Computed effects of substitutions in a nanobody against a DUF6292 domain-containing protein

The target was a DUF6292 domain-containing protein from Actinoplanes, and the binder was a nanobody, numbered here sequentially along its chain.

Target sequence: MTPWEYLRAVAEALEAAGVAVADWRADDDEGWIPFDRARPSAVTWDYDQAGLGWSAQTGWYLLLITSPGRRVSRPLPATATAEPSVVVAAVLDCR

Starting nanobody sequence: QVQLQESGGGLVQPGGSLRLSCAASGRISSRNIASWFRQAPGKEREFVAVALFGGGKTFYADSVQGRFTVSRDDAKNTVYLQMNSLKPEDTAVYYCAIVVIISRFKSEVYWGQGTQVTVSA

Modelled complex:
């Protein structure tokens, strides 16, 4: 099972739980699921860009980016192998 | 493997109330996420409400916050959406969805067929 397939499973779970996502991307070590700001969503962020980062070594984190290029990274309580529902719960709790 | 059946929709006047039900056939893990979406004619389907495991945490779209309540009866394998203070803007087909986690790499999403809610004077 590849990191691509894992991020797809998380993205699908996010969508079905009402967290609007735009895409998913992964390589062997890292992944990214940007939120879709054009659709109604269970979570919104007062930032120019927002999404979930994934590291095979350290797990899931929230990445928030402002237009001056400033970024904030917030670790989520979800390990790199967490079930997709755990990741979804962490995202919903973190708003 | 899991079939969802929505019910409880209908025609109601503004200010009225409806309670939607979504019954799941077969056994599903108690660790699932249940949600409601709606789709009005000519619009994209939109999020309404979500309930995490056991009904512990719930979240709502801004447009329904304070008027709608999602709940679960795990003994009956059923998810509810209580809709109060209904407005014409709430007119839509309402769908329930359940996310079932199969493995760390796979989840399955089941959707109901939808139930029509019409809010009209």
């Amino acid at each position: 099972m590849t990191p691509w397939e894992y991020l797809r499973a998380v993205a699908e779970a996010l969508e079905a739980a009402g967290v609007a996502v735009a895409d998913w991307r992964a390589d062997d070590d890292e992944g990214w699921i940007p939120f879709d700001r054009a659709r109604p969503s269970a979570v919104t962020w007062d930032y120019d860009q927002a999404g979930l980062g994934w590291s095979a070594q350290t797990g899931w984190y929230l990445l928030l980016i402002t237009s001056p290029g400033r970024r904030v990274s917030r670790p989520l309580p979800a390990t790199a192998t967490a079930e997709p529902s755990v990741v979804v719960a962490a995202v919903l709790d973190c708003r | 493997q899991v079939q969802l059946q929505e019910s409880g929709g209908g025609l109601v006047q503004p200010g009225g109330s409806l309670r939607l039900s979504c019954a799941a056939s077969g056994r599903i893990s108690s660790r699932n996420i249940a949600s409601w979406f709606r789709q009005a004619p000519g619009k994209e389907r939109e999020f309404v409400a979500v309930a995490l495991f056991g009904g512990g945490k719930t979240f709502y779209a801004d447009s329904v916050q304070g008027r709608f309540t999602v709940s679960r009866d795990d003994a009956k394998n059923t998810v509810y959406l209580q809709m109060n203070s209904l407005k014409p803007e709430d007119t839509a087909v309402y769908y329930c969805a359940i996310v079932v986690i199969i493995s760390r790499f796979k989840s399955e999403v089941y959707w109901g067929q939808g139930t029509q809610v019409t809010v009209s004077a």

All structures were modelled, and the binding changes reported below reflect how a structure prediction model rated each variant's interface, not a laboratory measurement.

The first variant combined three substitutions: phenylalanine 53 to tyrosine in CDR2, and alanine 97 to glycine and arginine 104 to tyrosine in CDR3. It was a poorer predicted binder than the starting design, which remained the template. In the template, Phe53 rested on the target's Ser85, Ala97 lightly touched Ala16, and Arg104 lay against Tyr6 and Thr81. The variant was not placed reliably on the target, so its new contacts cannot be read, and the loss cannot be assigned to any one substitution.

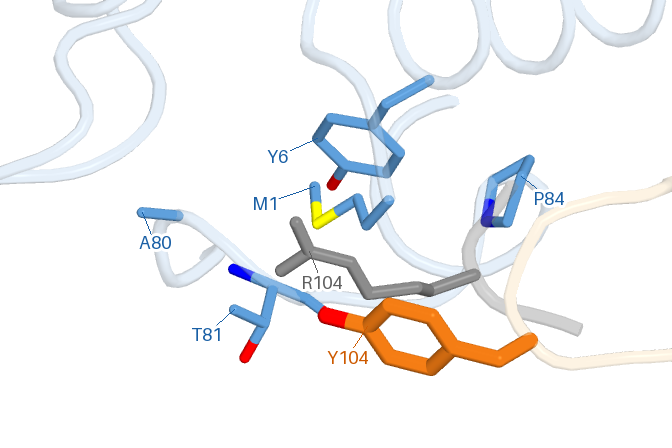
Arginine 104 to tyrosine, with the old side chain in gray, the new one in orange and target residues including Tyr6 and Thr81 in blue. The close-ups each come from a single predicted structure, whose polar contacts are dashed; some don't hold up in repeat predictions, and the text doesn't count them.

Next came leucine 52 to phenylalanine in CDR2, with arginine 104 to leucine and serine 107 to glycine in CDR3. Together they were predicted to impair binding severely, and the template was kept. Leu52 had sat against the target's Ala89 and Leu92, Arg104 against Tyr6 and Thr81, and Ser107 had made slight contact with Ala9, Glu12 and Ala13. Glycine removes the side chain at 107 and leucine removes the charge at 104, but without a dependable model of the new complex the contributions could not be separated.

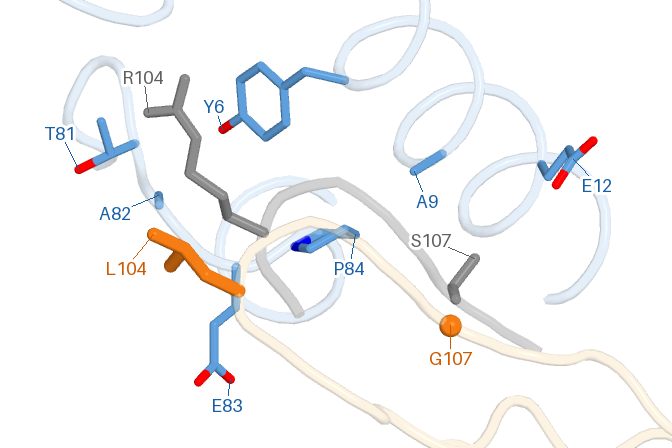
Arginine 104 to leucine and serine 107 to glycine, near target residues including Tyr6, Glu12 and Thr81.

A single substitution followed, serine 35 to methionine in CDR1. Computed binding went down sharply, and the template did not change. The Ser35 side chain had hydrogen-bonded to the backbone of the target's helical Ala16. Methionine cannot make such a bond and is much bulkier, a plausible reason for the loss, although the model gave no trustworthy view of the altered interface.

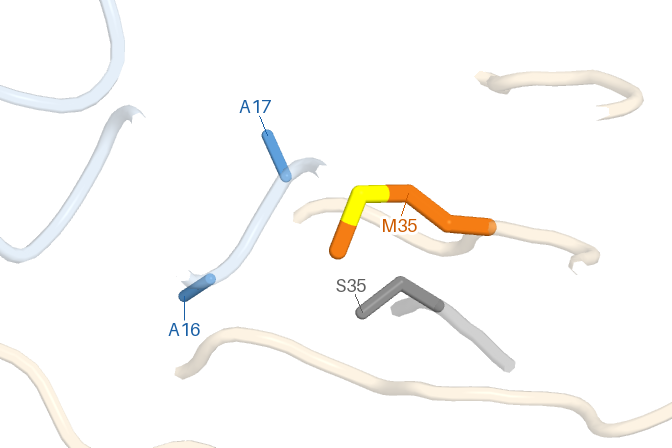
Serine 35 to methionine, beside target residues Ala16 and Ala17.

At the same position, serine 35 to glutamine was tested. This variant, too, was predicted to bind far more weakly than the template, which stayed in place. Glutamine is polar and can hydrogen-bond, so lost polarity alone does not account for the result. Its greater size is the likelier problem where serine had met the backbone of Ala16, though again no reliable placement was available to confirm this.

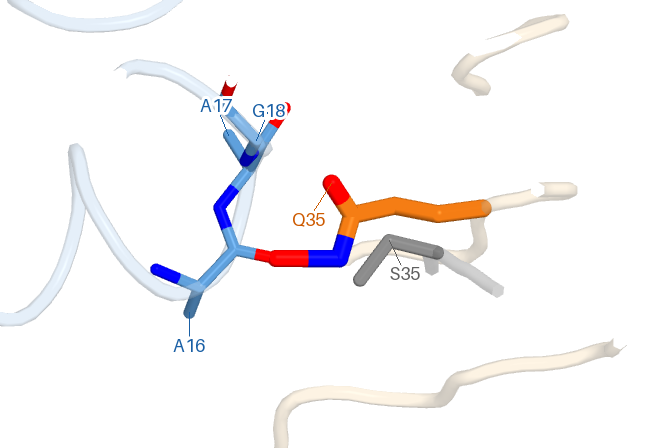
Serine 35 to glutamine, beside target residues Ala16, Ala17 and Gly18.

Serine 35 to aspartate was then examined. It greatly underperformed the template in silico and was not carried forward. Aspartate is only modestly larger than serine but brings a negative charge, and either property may have disturbed the close contact with Ala16. The predicted complex was too uncertain to show which mattered.

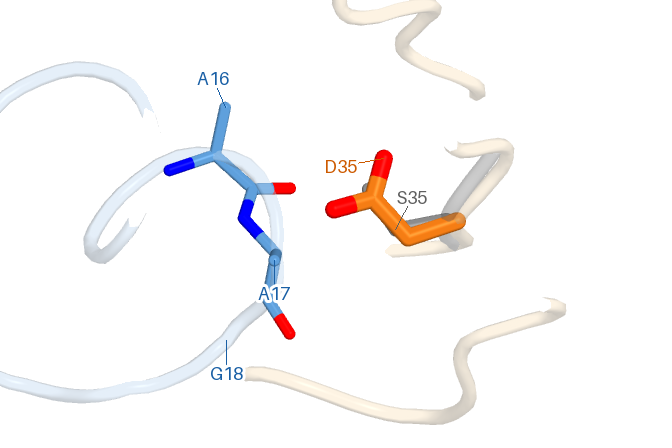
Serine 35 to aspartate, laid onto the earlier design's pose near target residues Ala16, Ala17 and Gly18.

In CDR2, phenylalanine 53 was changed to tryptophan. Predicted binding was essentially unchanged, and the template was retained. Phe53 had rested on the target's Ser85; Trp53 kept that contact and reached Ala89 as well. Both side chains are large and aromatic, which may be why they were rated alike, and the additional contact brought no predicted advantage.

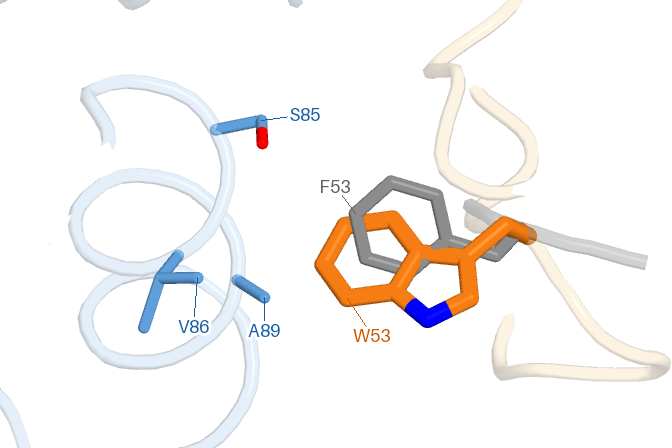
Phenylalanine 53 to tryptophan, near target residues Ser85, Val86 and Ala89.

The next substitution was serine 107 to threonine in CDR3. The variant was a far better predicted binder and became the new template. Ser107 had only grazed the target's Ala9, Glu12 and Ala13, whereas Thr107 lay against Ala9 and hydrogen-bonded to Glu12. Threonine keeps serine's hydroxyl and adds a methyl group, which suits a spot offering both a small nonpolar residue and an acidic one. Elsewhere, Phe105 gained contact with Glu5, while Ile101 lost Ser85 and Val109 lost Ala16.

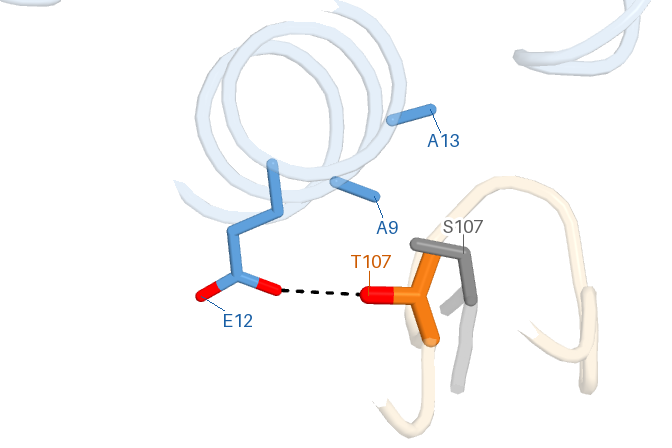
Serine 107 to threonine, near target residues Ala9, Glu12 and Ala13.

On that template, glycine 55 to valine in CDR2 was combined with valine 99 to leucine and phenylalanine 105 to tyrosine in CDR3. The trio was predicted to improve binding and was adopted as the template. Gly55 had no steady contact, but Val55 lay against the target's Val86. Leu99 kept the contacts of Val99 with Ala13 and Ala16 and added Glu12. Tyr105 retained the contacts of Phe105 with Met1, Glu5 and Tyr6. Added nonpolar surface at 55 and 99 may have helped, but the three substitutions were not tested separately. Phe53 lost its contact with Ser85 in the same model.

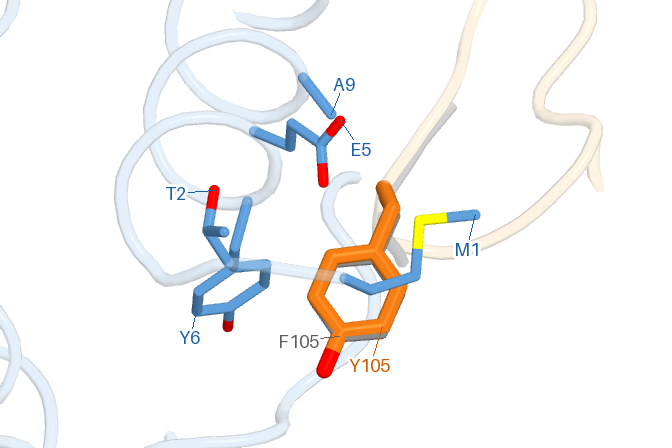
Phenylalanine 105 to tyrosine, near target residues including Met1, Glu5 and Tyr6.

Three CDR3 substitutions were then made together: isoleucine 101 to phenylalanine, arginine 104 to glycine and valine 109 to methionine. The variant performed about as well as the template in silico, and the template stood. Phe101 kept the contact of Ile101 with the target's Pro84, Gly104 gave up those of Arg104 with Tyr6 and Thr81, and Met109 gained Ala16. Tyr105 also reached Ala9 and Pro84, while Phe37 lost Ala16 and Thr107 lost Ala9. The gains and losses may have offset one another.

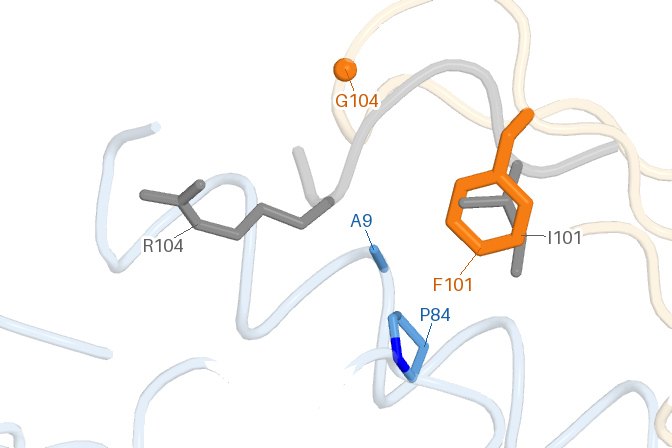
Arginine 104 to glycine and isoleucine 101 to phenylalanine, with the old binder laid onto the new pose near target residues Ala9 and Pro84.

Glycine 54 to leucine, in CDR2, was tested alone. It left computed binding about level, so the template was unchanged. Gly54 had touched nothing steadily, while Leu54 lay against the target's Glu83 and Ser85. Both of those residues are polar, which may explain why a nonpolar side chain gained contact without predicted benefit.

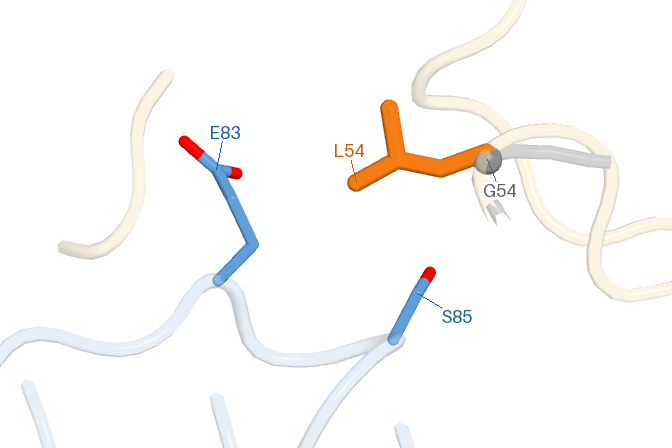
Glycine 54 to leucine, near target residues Glu83 and Ser85.

Another variant joined arginine 31 to serine and asparagine 32 to aspartate in CDR1 with valine 100 to arginine in CDR3. No meaningful change in binding was predicted, and the template was kept. Arg31 had formed a salt bridge with the target's Glu83, which the shorter, uncharged Ser31 could not make. Neither position 32 nor position 100 had a steady target contact before or after. The salt bridge may therefore contribute little to the prediction, though the accompanying substitutions leave some doubt.

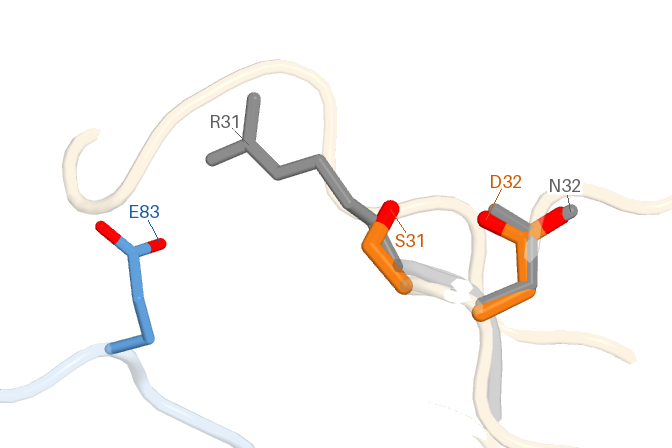
Arginine 31 to serine and asparagine 32 to aspartate, near target residue Glu83.

Tyrosine was then introduced at three positions, replacing valine 50 in CDR2 and leucine 99 and arginine 104 in CDR3. The result was a far poorer predicted binder, and the template remained. Val50 had lain against the target's Ala17, Leu99 against Glu12, Ala13 and Ala16, and Arg104 against Tyr6 and Thr81. Tyrosine is much bulkier than valine or leucine and may have been too large beside the small alanines, but the new interface was not modelled confidently and the effects remain combined.

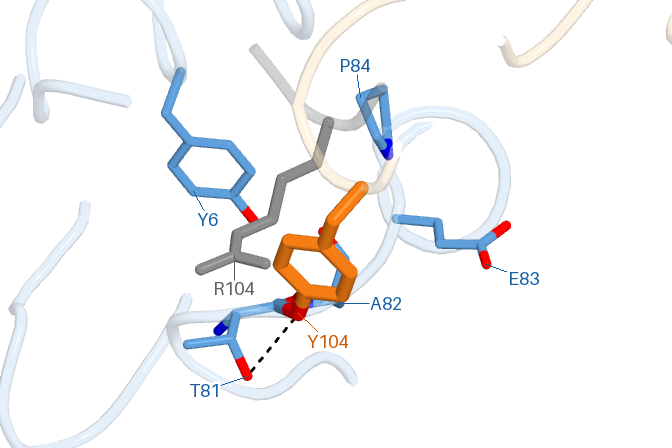
Arginine 104 to tyrosine, near target residues including Tyr6, Thr81 and Glu83.

The following variant carried arginine 31 to histidine in CDR1, phenylalanine 59 to arginine in CDR2 and tyrosine 105 to tryptophan in CDR3. Binding was predicted to be far weaker, and the template was not replaced. His31 lost the salt bridge with the target's Glu83 and only brushed Ser85. Arg59 kept contact with Leu92 and hydrogen-bonded through its side chain to the backbone of Ala42 and Leu92, but it placed a positive charge close to Arg95. Trp105 kept Met1 and gained Thr81, yet lost Glu5 and Tyr6. The whole binder also shifted on the target. Repulsion between the two arginines is one possible contributor, not an isolated cause.

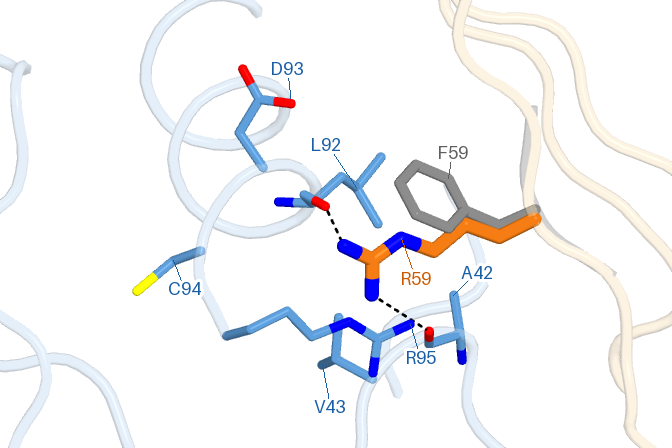
Phenylalanine 59 to arginine, with the old binder laid onto the new pose near target residues including Ala42, Leu92 and Arg95.

Leucine 52 to isoleucine in CDR2 was next combined with arginine 104 to glycine and tyrosine 105 to phenylalanine in CDR3. This combination underperformed the template, which was retained. Ile52 kept the target's Val88 and Ala89 and added Ser85. Gly104 lost Tyr6 and Thr81, Phe105 kept Met1 and Tyr6 but lost Glu5, and Leu99 lost Glu12. The loss of tyrosine's hydroxyl beside acidic Glu5 may have contributed, but the grouping prevents a firm assignment.

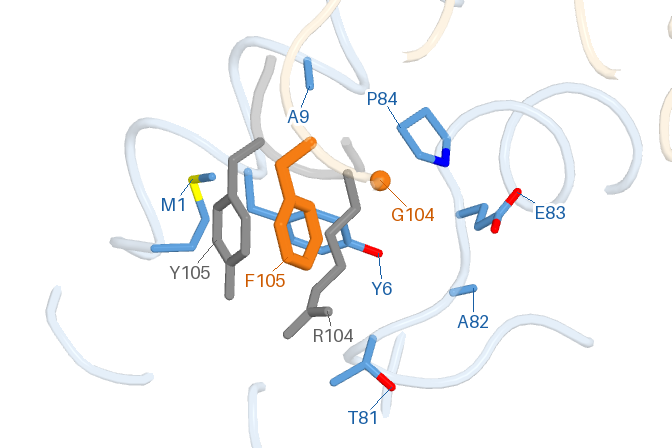
Tyrosine 105 to phenylalanine and arginine 104 to glycine, near target residues including Met1, Tyr6 and Thr81.

A further variant contained serine 35 to aspartate in CDR1, leucine 52 to arginine in CDR2 and tyrosine 105 to leucine in CDR3. It was predicted to bind much more weakly, leaving the template in place. Ser35 had bonded to the backbone of the target's Ala16, Leu52 had lain against Val88 and Ala89, and Tyr105 had touched Met1, Glu5 and Tyr6. Arginine puts a charge where leucine had met nonpolar residues, an unfavorable exchange in general. Aspartate 35 had already scored far worse alone on the starting design, so the other two changes cannot be judged from this result.

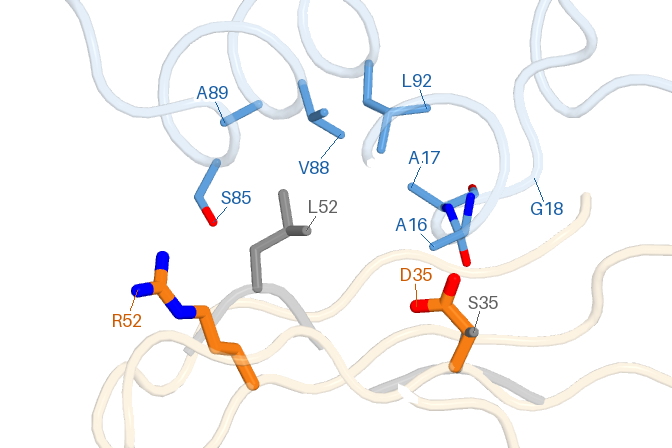
Leucine 52 to arginine and serine 35 to aspartate, laid onto the earlier design's pose near target residues including Ala16, Val88 and Ala89.

The last variant paired isoleucine 33 to leucine in CDR1 with valine 50 to isoleucine and phenylalanine 59 to tyrosine in CDR2. It was a poorer predicted binder, and the template was unchanged. Leu33 exchanged the target's Ala13 for Ala16, while Ile50 kept Ala17. Tyr59 stayed against Leu92 and Asp93 and hydrogen-bonded to Asp93 and to the backbone of Ala89, but lost Arg95. Leu99 also lost Glu12. The added hydrogen bonds did not bring a predicted gain, and the contacts do not clearly explain why.

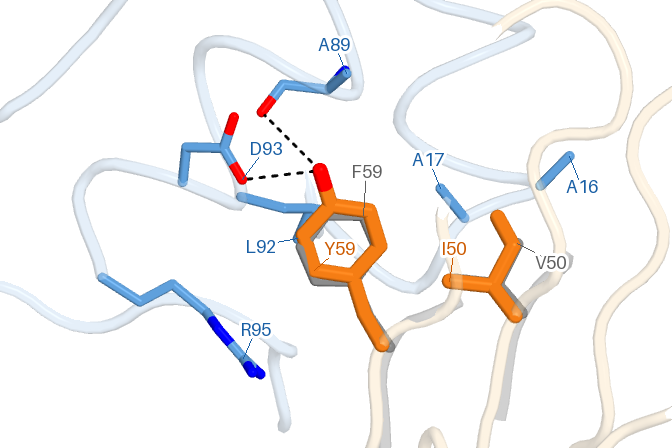
Phenylalanine 59 to tyrosine and valine 50 to isoleucine, near target residues including Ala17, Leu92 and Asp93.

The best design overall was therefore the template carrying valine 55, leucine 99, tyrosine 105 and threonine 107, predicted to bind far more tightly than the starting nanobody.

Final nanobody sequence: QVQLQESGGGLVQPGGSLRLSCAASGRISSRNIASWFRQAPGKEREFVAVALFGVGKTFYADSVQGRFTVSRDDAKNTVYLQMNSLKPEDTAVYYCAILVIISRYKTEVYWGQGTQVTVSA

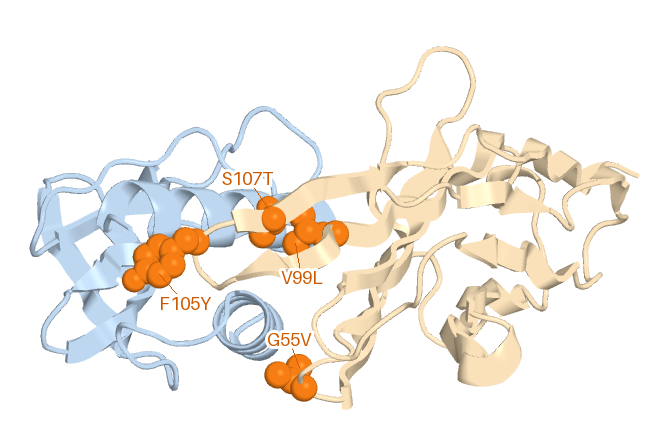
The whole final complex, with the target in pale blue, the binder in pale orange and the side chains that differ from the start as orange spheres.

For this target, the predictions favor a small serine at 35, where its side chain can bond to the backbone of Ala16; methionine, glutamine and aspartate each did far worse alone. They also favor threonine at 107, which meets both Ala9 and Glu12. Support is less direct for valine 55 against Val86, leucine 99 against Glu12, Ala13 and Ala16, and tyrosine 105 against Met1, Glu5 and Tyr6, because these arrived together. Variants that replaced Tyr105 all scored worse, but always alongside other changes.

Nonpolar side chains at 33, 50 and 52, and phenylalanine at 59, are sensible to keep, since every group of substitutions that altered them lowered predicted binding. Bulky tyrosine near the alanines, and positive charge near Arg95 or in the nonpolar patch around Val88 and Ala89, are best avoided, with the caution that none was tested alone. Positions 53 and 54 look more tolerant: tryptophan and leucine, respectively, made new contacts there without predicted benefit. Arg31 and Arg104 also seem less critical than their contacts suggest, since each was lost in a group that left predicted binding unchanged. More contact, by itself, was not a dependable sign of a better predicted binder.